Side chains at the interface of a nanobody and a Fic/DOC family protein

The starting design was a nanobody of 124 residues, modelled against a helical surface of its target, a Fic/DOC family protein from the Terrabacteria group. All structures and outcomes here were computed from predictions of the binding interface, not measured.

Target sequence: MPENVTTDMARLIKKYHSLPLISFEDILDFHVQFERIHPFQDGNGRVGRLIMFKECLKHNHVPFIISDDMKYFYYRGLSKWGDQNDFLLDTCLSAQDRFKNYLEYFRIEY

Starting nanobody, numbered sequentially along the chain: QVKLEESGGGSVQTGGSLRLTCAASGRTSSLISMGWFRQAPGKEREFVSGIYIYTKSTGYADSVKGRFTISRDNAKNTVDLQMNSLKPEDTAIYYCAAAGFAAFLDDESEFLYWGQGTQVTVSS

Here is the predicted structure of the unmutated complex.
């Protein structure tokens, strides 16, 4: 129901903003909850990943991109969050490591 | 293209200890899951222990919990299995395994790379 989406999103945002320090895992949890609530009719996944990228930058985490070769494992990680968090965490941390390698190749300090 | 090589196997008495090492070479930066499986004579290969490279979370078969400890040395690209309080039923060929994704650690079909195995024999 659209009313439930609005309430759920407001609750999610309030909880996230109440945290004194935003960890990498907190950003992933927000991302998973955003995808589950699904507030956007179209492009929810793309909007969610863009927000995650921005939140990484904001909170001093190197951001990352989920490329096509990671998509299957990323979706498996989303589906298992709460039960087996390592799936999403390891996938995203490895994507972050790949992004760090690009930054170093282009001599961008981080 | 990852190559895995086990070492540290051998013979010990019941109650003894051994430390197995799995050295990874090649495209090791792509590895995300590593683990140990074992196969006793006449039995199916079974899960022993596994570790996720980035989170360092570990898993253990019930039969080895509290006795075996898996650990990772990033500098050496090795995964070690410390085996304490060994029993005759721990006798098996121990295989190192790895995957380029976050595997279900106890599912051998998820692992793409395998070592040759190292024999562990525990005598009464």
């Amino acid at each position: 129901m659209p009313e439930n989406v609005t309430t759920d999103m407001a609750r999610l945002i309030k909880k996230y903003h109440s945290l004194p320090l935003i960890s990498f895992e907190d950003i992933l949890d927000f991302h998973v909850q955003f995808e589950r609530i699904h507030p956007f009719q179209d492009g929810n996944g793309r909007v969610g990943r863009l927000i995650m990228f921005k939140e990484c930058l904001k909170h001093n985490h190197v951001p990352f991109i989920i490329s096509d070769d990671m998509k299957y494992f990323y979706y498996r990680g989303l589906s298992k969050w709460g039960d087996q968090n390592d799936f999403l965490l390891d996938t995203c941390l490895s994507a972050q490591d790949r992004f760090k390698n690009y930054l170093e190749y282009f001599r961008i300090e981080y | 293209q990852v190559k895995l090589e086990e070492s540290g196997g051998g013979s010990v008495q019941t109650g003894g200890s051994l430390r197995l090492t799995c050295a990874a070479s090649g495209r090791t930066s792509s590895l995300i899951s590593m683990g140990w499986f074992r196969q006793a004579p006449g039995k199916e290969r079974e899960f022993v222990s596994g570790i996720y490279i980035y989170t360092k979370s570990t898993g253990y078969a019930d039969s080895v919990k509290g006795r075996f400890t898996i650990s990772r040395d990033n500098a050496k690209n090795t995964v070690d299995l410390q085996m304490n309080s060994l029993k005759p039923e721990d006798t098996a060929i121990y295989y190192c395994a790895a995957a380029g994704f976050a595997a279900f650690l106890d599912d051998e079909s998820e692992f793409l790379y395998w070592g040759q195995g190292t024999q562990v024999t525990v005598s009464s």

All three binding loops touched the target. In CDR1, Ile32 rested against target Asp90 and Ser94. In CDR2, Tyr52, Tyr54, Thr55 and Ser57 covered an acidic stretch containing target Asp86, Asp90 and Asp97. In CDR3, Phe101, Ala102 and Phe104 met a patch formed by target Phe73, Arg76, Lys80 and Phe87, while binder Glu110 made a salt bridge with that arginine. Every replacement was made in the nanobody, on the best design so far, called the current lead.

1. Changing Tyr52 to Gly and Phe104 to Met had the predicted consequence of strengthening binding. Tyr52 had hydrogen-bonded to target Gln84 and lain against Asp86, Phe87 and Asp90, whereas glycine only grazed Asp90. Met104 kept target Phe87 but lost Arg76 and Lys80, and binder Thr55 exchanged its hydrogen bond to target Asp86 for packing. These changes, mostly losses, did not explain the gain, and neither replacement could be credited alone. Both were carried forward.

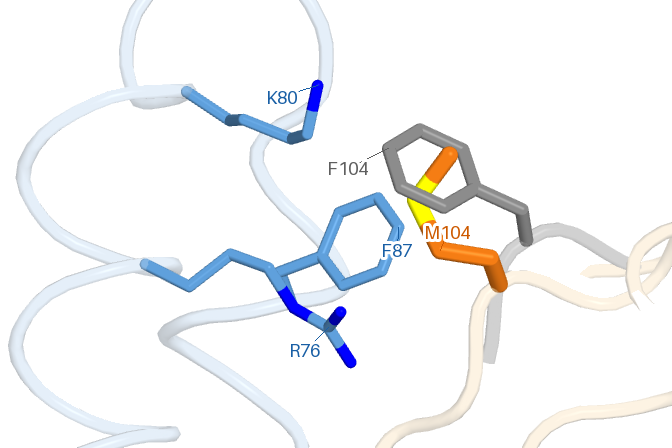
Phe104 to Met beside target Arg76, Lys80 and Phe87, with the old side chain in gray, the new one in orange and target residues in blue. Here and below, any dashes link polar atoms that lie close in one sampled model; a bond that most other predictions lack is treated as absent in the text.

2. Met104 to Tyr probably improved binding, according to the prediction. Methionine had reached only target Phe87, while tyrosine also lay against Arg76 and Lys80. A broad aromatic ring can cover both a neighbouring ring and the long stems of basic side chains, which may explain its advantage. Tyr104 joined the current lead.

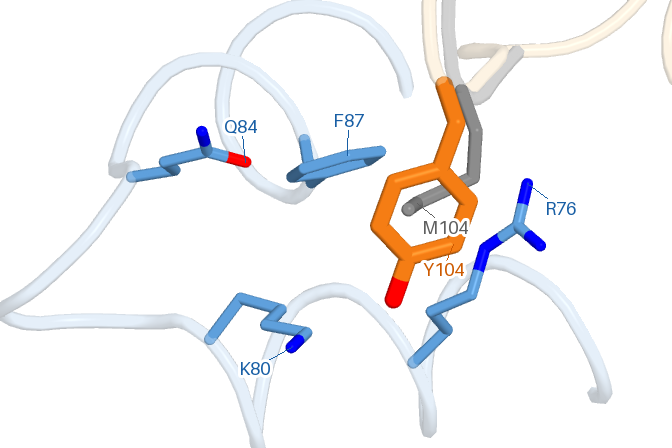
Met104 to Tyr, with target Arg76, Lys80, Gln84 and Phe87.

3. Per the model, Gly52 to Leu probably impaired recognition of the target severely. Leucine pressed against target Asp86 and Asp90, where glycine had made almost no contact. A hydrocarbon group beside two carboxylates may displace their water without offering hydrogen bonds in return, so added contact need not be favorable. Gly52 stayed.

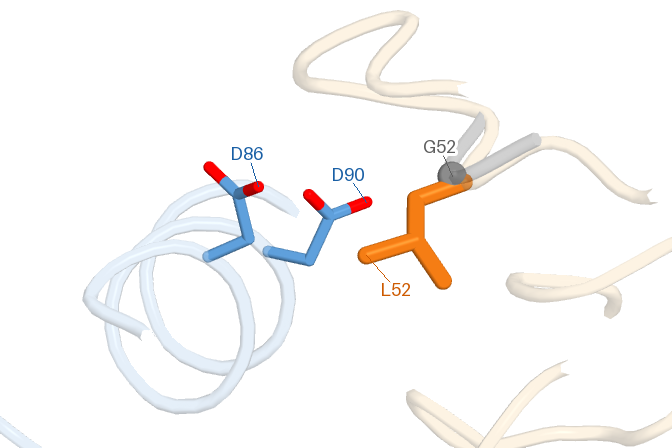
Gly52 to Leu, with target Asp86 and Asp90.

4. With Ile32 to Leu and Tyr104 to Pro, predicted affinity came out far behind that of the current lead. The variant could not be placed reliably, so its contacts were unknown. Leucine may have fitted poorly against target Asp90 and Ser94, while proline removed the ring that covered target Arg76, Lys80 and Phe87 and may have distorted CDR3. Their effects could not be separated, and neither was kept.

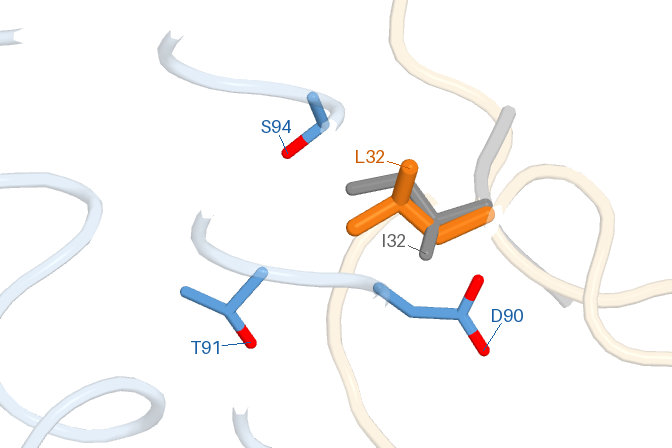
Ile32 to Leu, with the variant laid onto the earlier design's pose beside target Asp90, Thr91 and Ser94.

5. The computed consequence of Ala103 to Tyr was greatly weakened binding. Alanine had only brushed target Arg76 and Phe87, and with tyrosine no dependable arrangement of the complex emerged. Light contact does not guarantee spare room, and the large ring may have crowded the loop or the target. Ala103 remained.

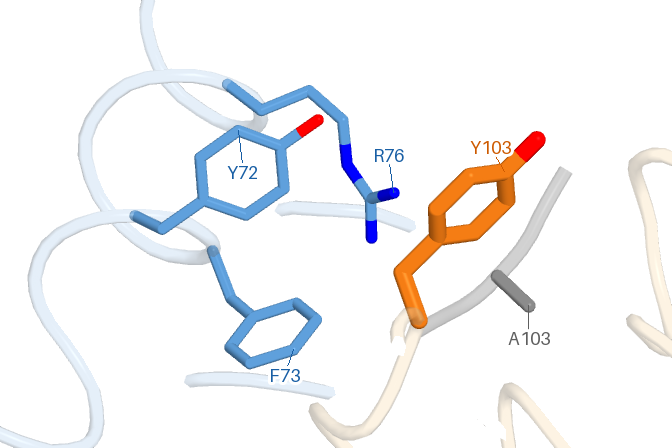
Ala103 to Tyr, with target Tyr72, Phe73 and Arg76.

6. Gly52 to Ser probably made no difference to modelled binding. Serine turned a glancing contact with target Asp90 into a hydrogen bond. That bond may only have repaid the cost of taking both groups out of water, although a small polar residue was tolerated where leucine had not been. The current lead kept glycine.

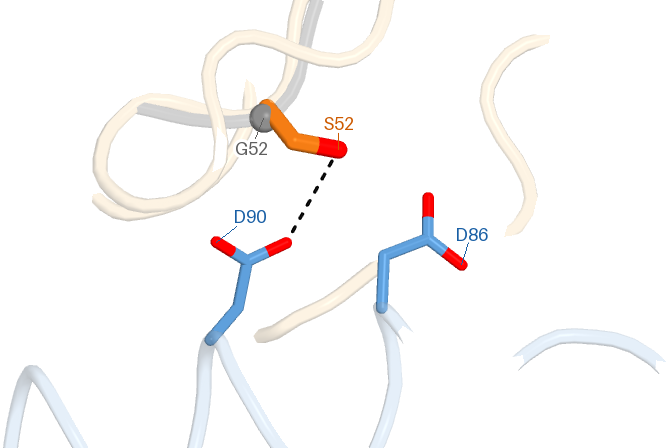
Gly52 to Ser, with target Asp86 and Asp90.

7. In the model, Phe101 to His probably enhanced recognition of the target. Both rings lay against target Phe73, so the contacts did not account for the difference. Histidine is smaller and more polar, and perhaps preserved the ring contact while better suiting nearby water. His101 was carried forward.

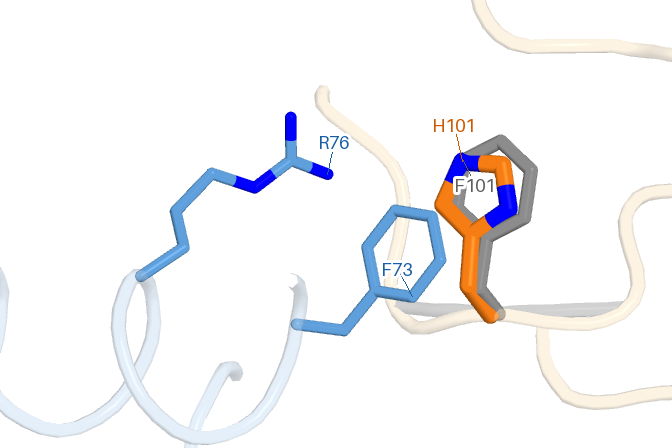
Phe101 to His, with target Phe73 and Arg76.

8. The predicted affinity of the Ser57 to Arg variant came out about even with that of the current lead. Both residues touched target Asp86, serine with a hydrogen bond and arginine with a salt bridge. Pairing opposite charges may have gained no more than it cost to dehydrate and immobilize a long side chain. Ser57 was retained.

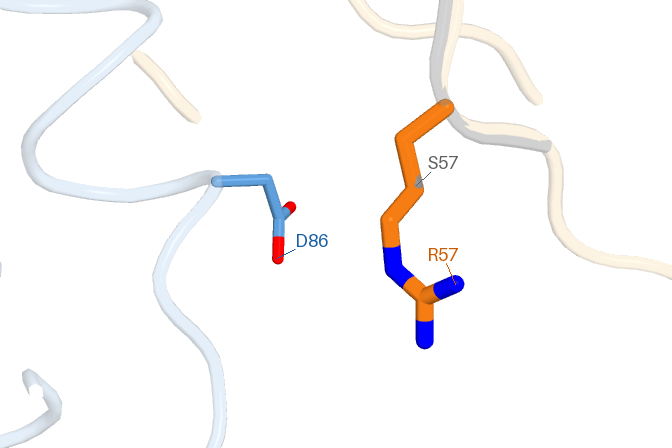
Ser57 to Arg, with target Asp86.

9. Combining Lys56 to Gly with Ser57 to Arg had the predicted consequence of preserving binding. Position 56 made no consistent contact with the target in either form. Arg57 still leaned on target Asp86, but serine's hydrogen bond there gave way to a salt bridge with Asp90. Arginine had thus paired with each aspartate without evident benefit, and neither replacement was adopted.

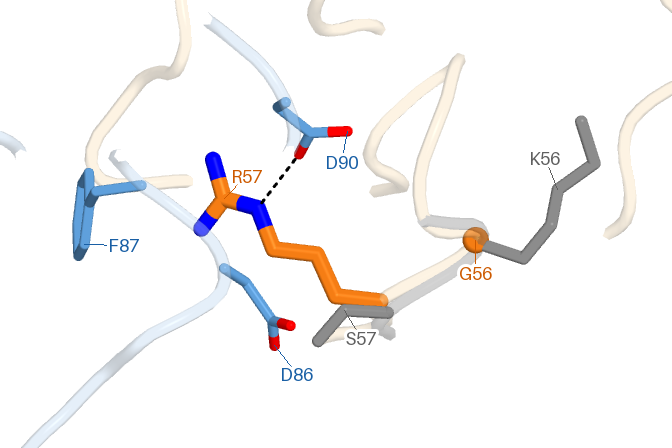
Ser57 to Arg and Lys56 to Gly, with target Asp86, Phe87 and Asp90.

10. Ala103 to Tyr, now made alongside His101, probably impaired binding severely, as computed. Alanine's faint contacts with target Arg76 and Phe87 again gave way to a complex too uncertain to interpret. The same result in two backgrounds supported the inference that this position had little room for a large ring. The current lead was unchanged.

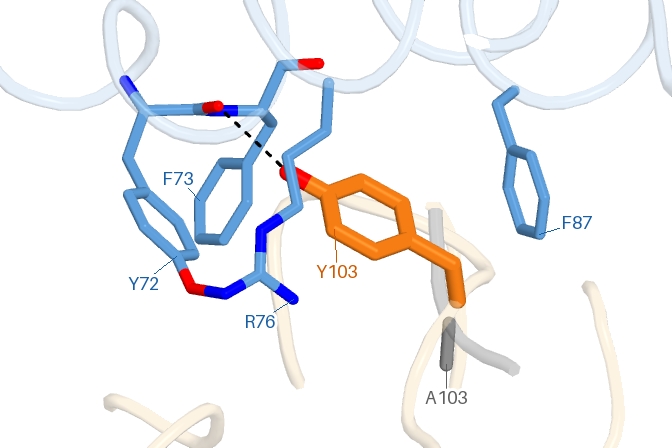
Ala103 to Tyr, with target Tyr72, Phe73, Arg76 and Phe87.

11. Per the model, Thr55 to Leu together with Glu110 to Arg probably did great harm to recognition. Thr55 had nestled against target Asp86, Leu89 and Asp90, hydrogen-bonding to the last, and Glu110 had paired with target Arg76. No trustworthy placement was found for the variant. Losing the hydroxyl, bringing two positive charges together, or both could have been responsible, and the pair was discarded.

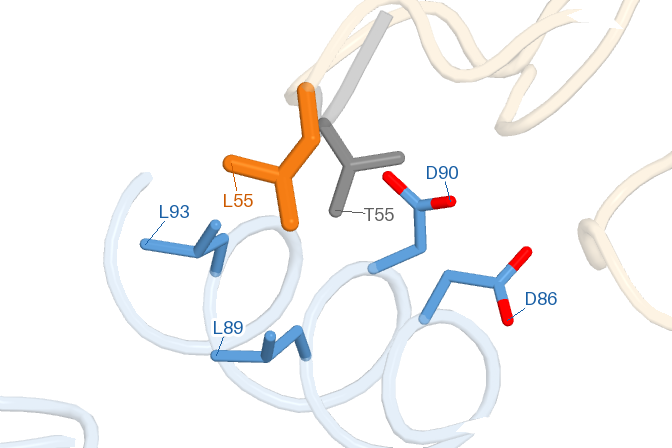
Thr55 to Leu, with the variant laid onto the earlier design's pose beside target Asp86, Leu89, Asp90 and Leu93.

12. Set against the current lead, the Tyr54 to Ser variant fell far behind in expected affinity. Tyrosine had stretched across target Asp90, Leu93, Ser94 and Asp97, hydrogen-bonding to Asp90 through its backbone and to Asp97 through its side chain. With serine, the nanobody's position was uncertain. Serine also has a hydroxyl, but was presumably too short to span these turns of helix. Tyr54 stayed.

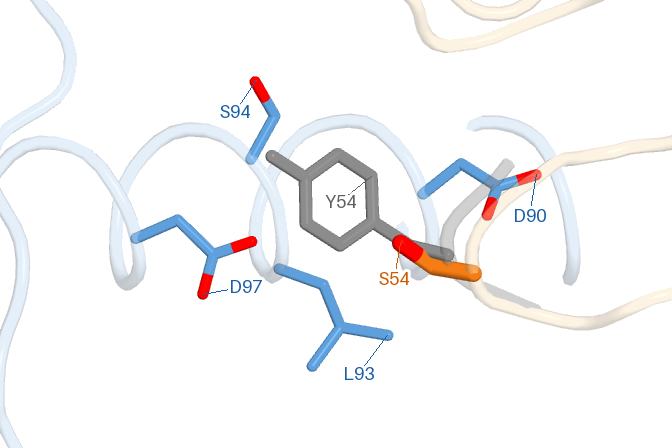
Tyr54 to Ser, with target Asp90, Leu93, Ser94 and Asp97.

13. The modelled consequence of Ile32 to Asn was much weaker binding. Asparagine still touched target Asp90 and added a hydrogen bond to its backbone, but lost isoleucine's contact with Ser94. Binder Ser57 also stopped packing against target Asp86. The new bond apparently could not make up for the fit of a branched nonpolar side chain, and Ile32 was kept.

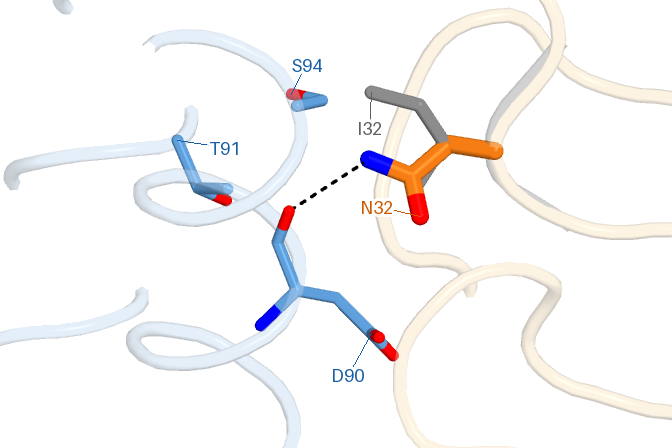
Ile32 to Asn, with target Asp90, Thr91 and Ser94.

14. Thr55 to Asn probably impaired binding in the prediction. Asparagine held no lasting contact, giving up threonine's packing with target Asp86, Leu89 and Asp90 and its hydrogen bonds to Asp90. Binder Tyr54 also lost target Asp90 and Ser94, while binder Ile53 came against target Asp90, Leu93 and Ser94. This rearrangement suggested that threonine helped hold CDR2 in register along the helix. Thr55 remained.

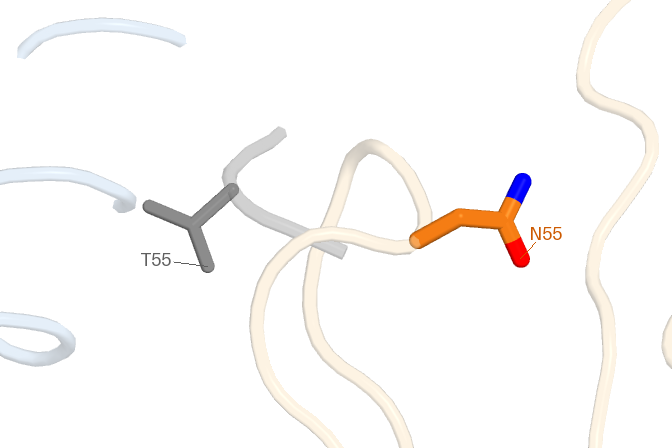
Thr55 to Asn, with the old binder laid onto the new pose.

15. According to the model, Ala102 to Pro with Tyr104 to Val probably impaired recognition. Proline kept alanine's backbone hydrogen bond to target Arg76 and its contact with Phe87, and additionally reached Phe73, Asp90 and Thr91. Valine retained target Phe87 but lost Arg76. The missing ring may have outweighed the new packing, or proline may have strained the loop. Neither replacement was carried forward.

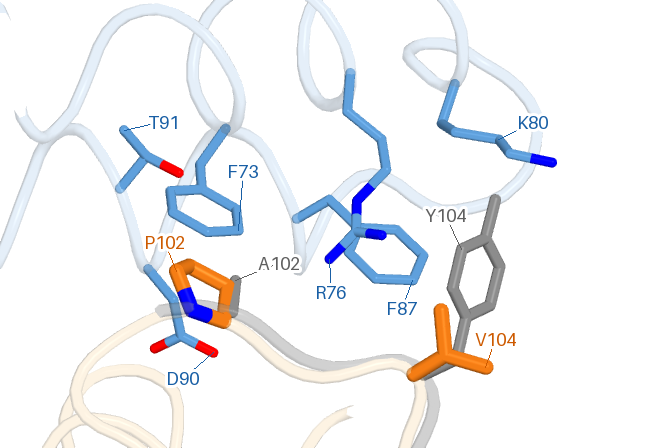
Ala102 to Pro and Tyr104 to Val, with target Phe73, Arg76, Lys80, Phe87, Asp90 and Thr91.

16. The computed affinity of the Tyr54 to Arg variant came out far behind that of the current lead. Arginine kept the backbone hydrogen bond to target Asp90 and the packing with Leu93, bonded to the Leu93 backbone and formed a salt bridge with Asp97. However, it no longer lay against target Asp90 and Ser94, and its positive charge sat near target Lys100. Lost ring packing and repulsion plausibly outweighed the salt bridge. Tyr54 was retained.

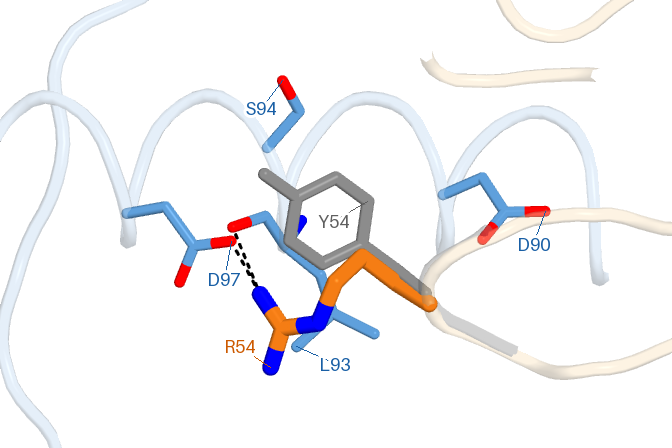
Tyr54 to Arg, with target Asp90, Leu93, Ser94 and Asp97.

17. Returning His101 to Phe and Tyr104 to Phe had the predicted consequence of greatly weakening binding. Position 101 still met target Phe73. Phe104 touched target Arg76, Lys80 and Phe87, whereas Tyr104 in the current lead touched only Arg76 and Phe87, so the contacts did not explain the drop. The earlier comparison at 101 suggested that losing histidine contributed, but the value of tyrosine's hydroxyl was not isolated. The current lead stood.

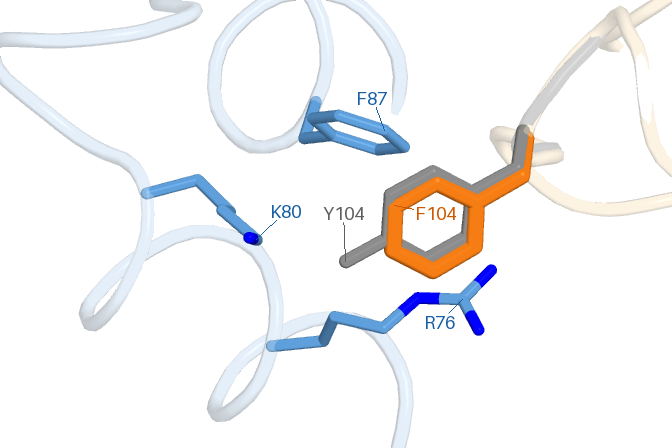
Tyr104 to Phe, with target Arg76, Lys80 and Phe87.

18. Gly52 to Ser with Ser57 to Thr probably made no difference to predicted binding. Ser52 again hydrogen-bonded to target Asp90, while Thr57 stayed against target Asp86 but lost the hydrogen bond to it. Since Ser52 alone had been neutral earlier, the bond from position 57 seemed dispensable, at least in this pairing. Neither replacement was adopted.

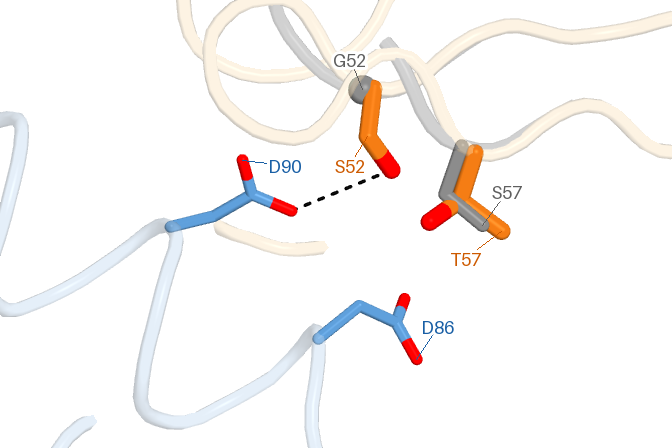
Ser57 to Thr and Gly52 to Ser, with target Asp86 and Asp90.

The best design overall was variant 7, which differed from the start by Tyr52 to Gly, Phe101 to His and Phe104 to Tyr. It was predicted to bind far better than the starting nanobody, and its interface was modelled with confidence.

Final sequence: QVKLEESGGGSVQTGGSLRLTCAASGRTSSLISMGWFRQAPGKEREFVSGIGIYTKSTGYADSVKGRFTISRDNAKNTVDLQMNSLKPEDTAIYYCAAAGHAAYLDDESEFLYWGQGTQVTVSS

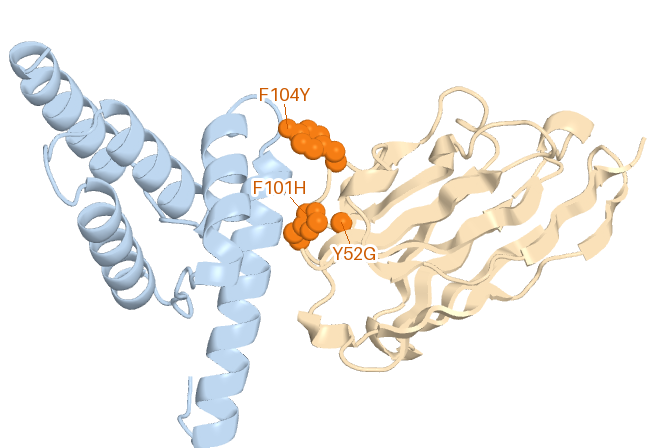
The whole final complex, with the target in pale blue, the binder in pale orange and the side chains that differ from the start as orange spheres.

Around target Asp90, the predictions favored close fit supported by hydrogen bonds. Three binder residues appeared to carry this part of the interface: nonpolar, branched Ile32, aromatic Tyr54 lying along the helix, and Thr55 with its hydroxyl on Asp90. Position 52 did best with a small residue, glycine or serine. Position 57 accepted serine, threonine or arginine, but positive charge there brought no predicted gain despite the acidic surface.

In CDR3, the predictions favored histidine at 101 against target Phe73 and tyrosine at 104 across target Arg76 and Phe87, with two small alanines between them. The backbone of binder Ala102 and the carboxylate of Glu110 also held target Arg76, although neither position was varied alone. The replacements to avoid, on these predictions, were leucine at 52, tyrosine at 103, asparagine at 32 or 55, and serine or arginine in place of the ring at 54.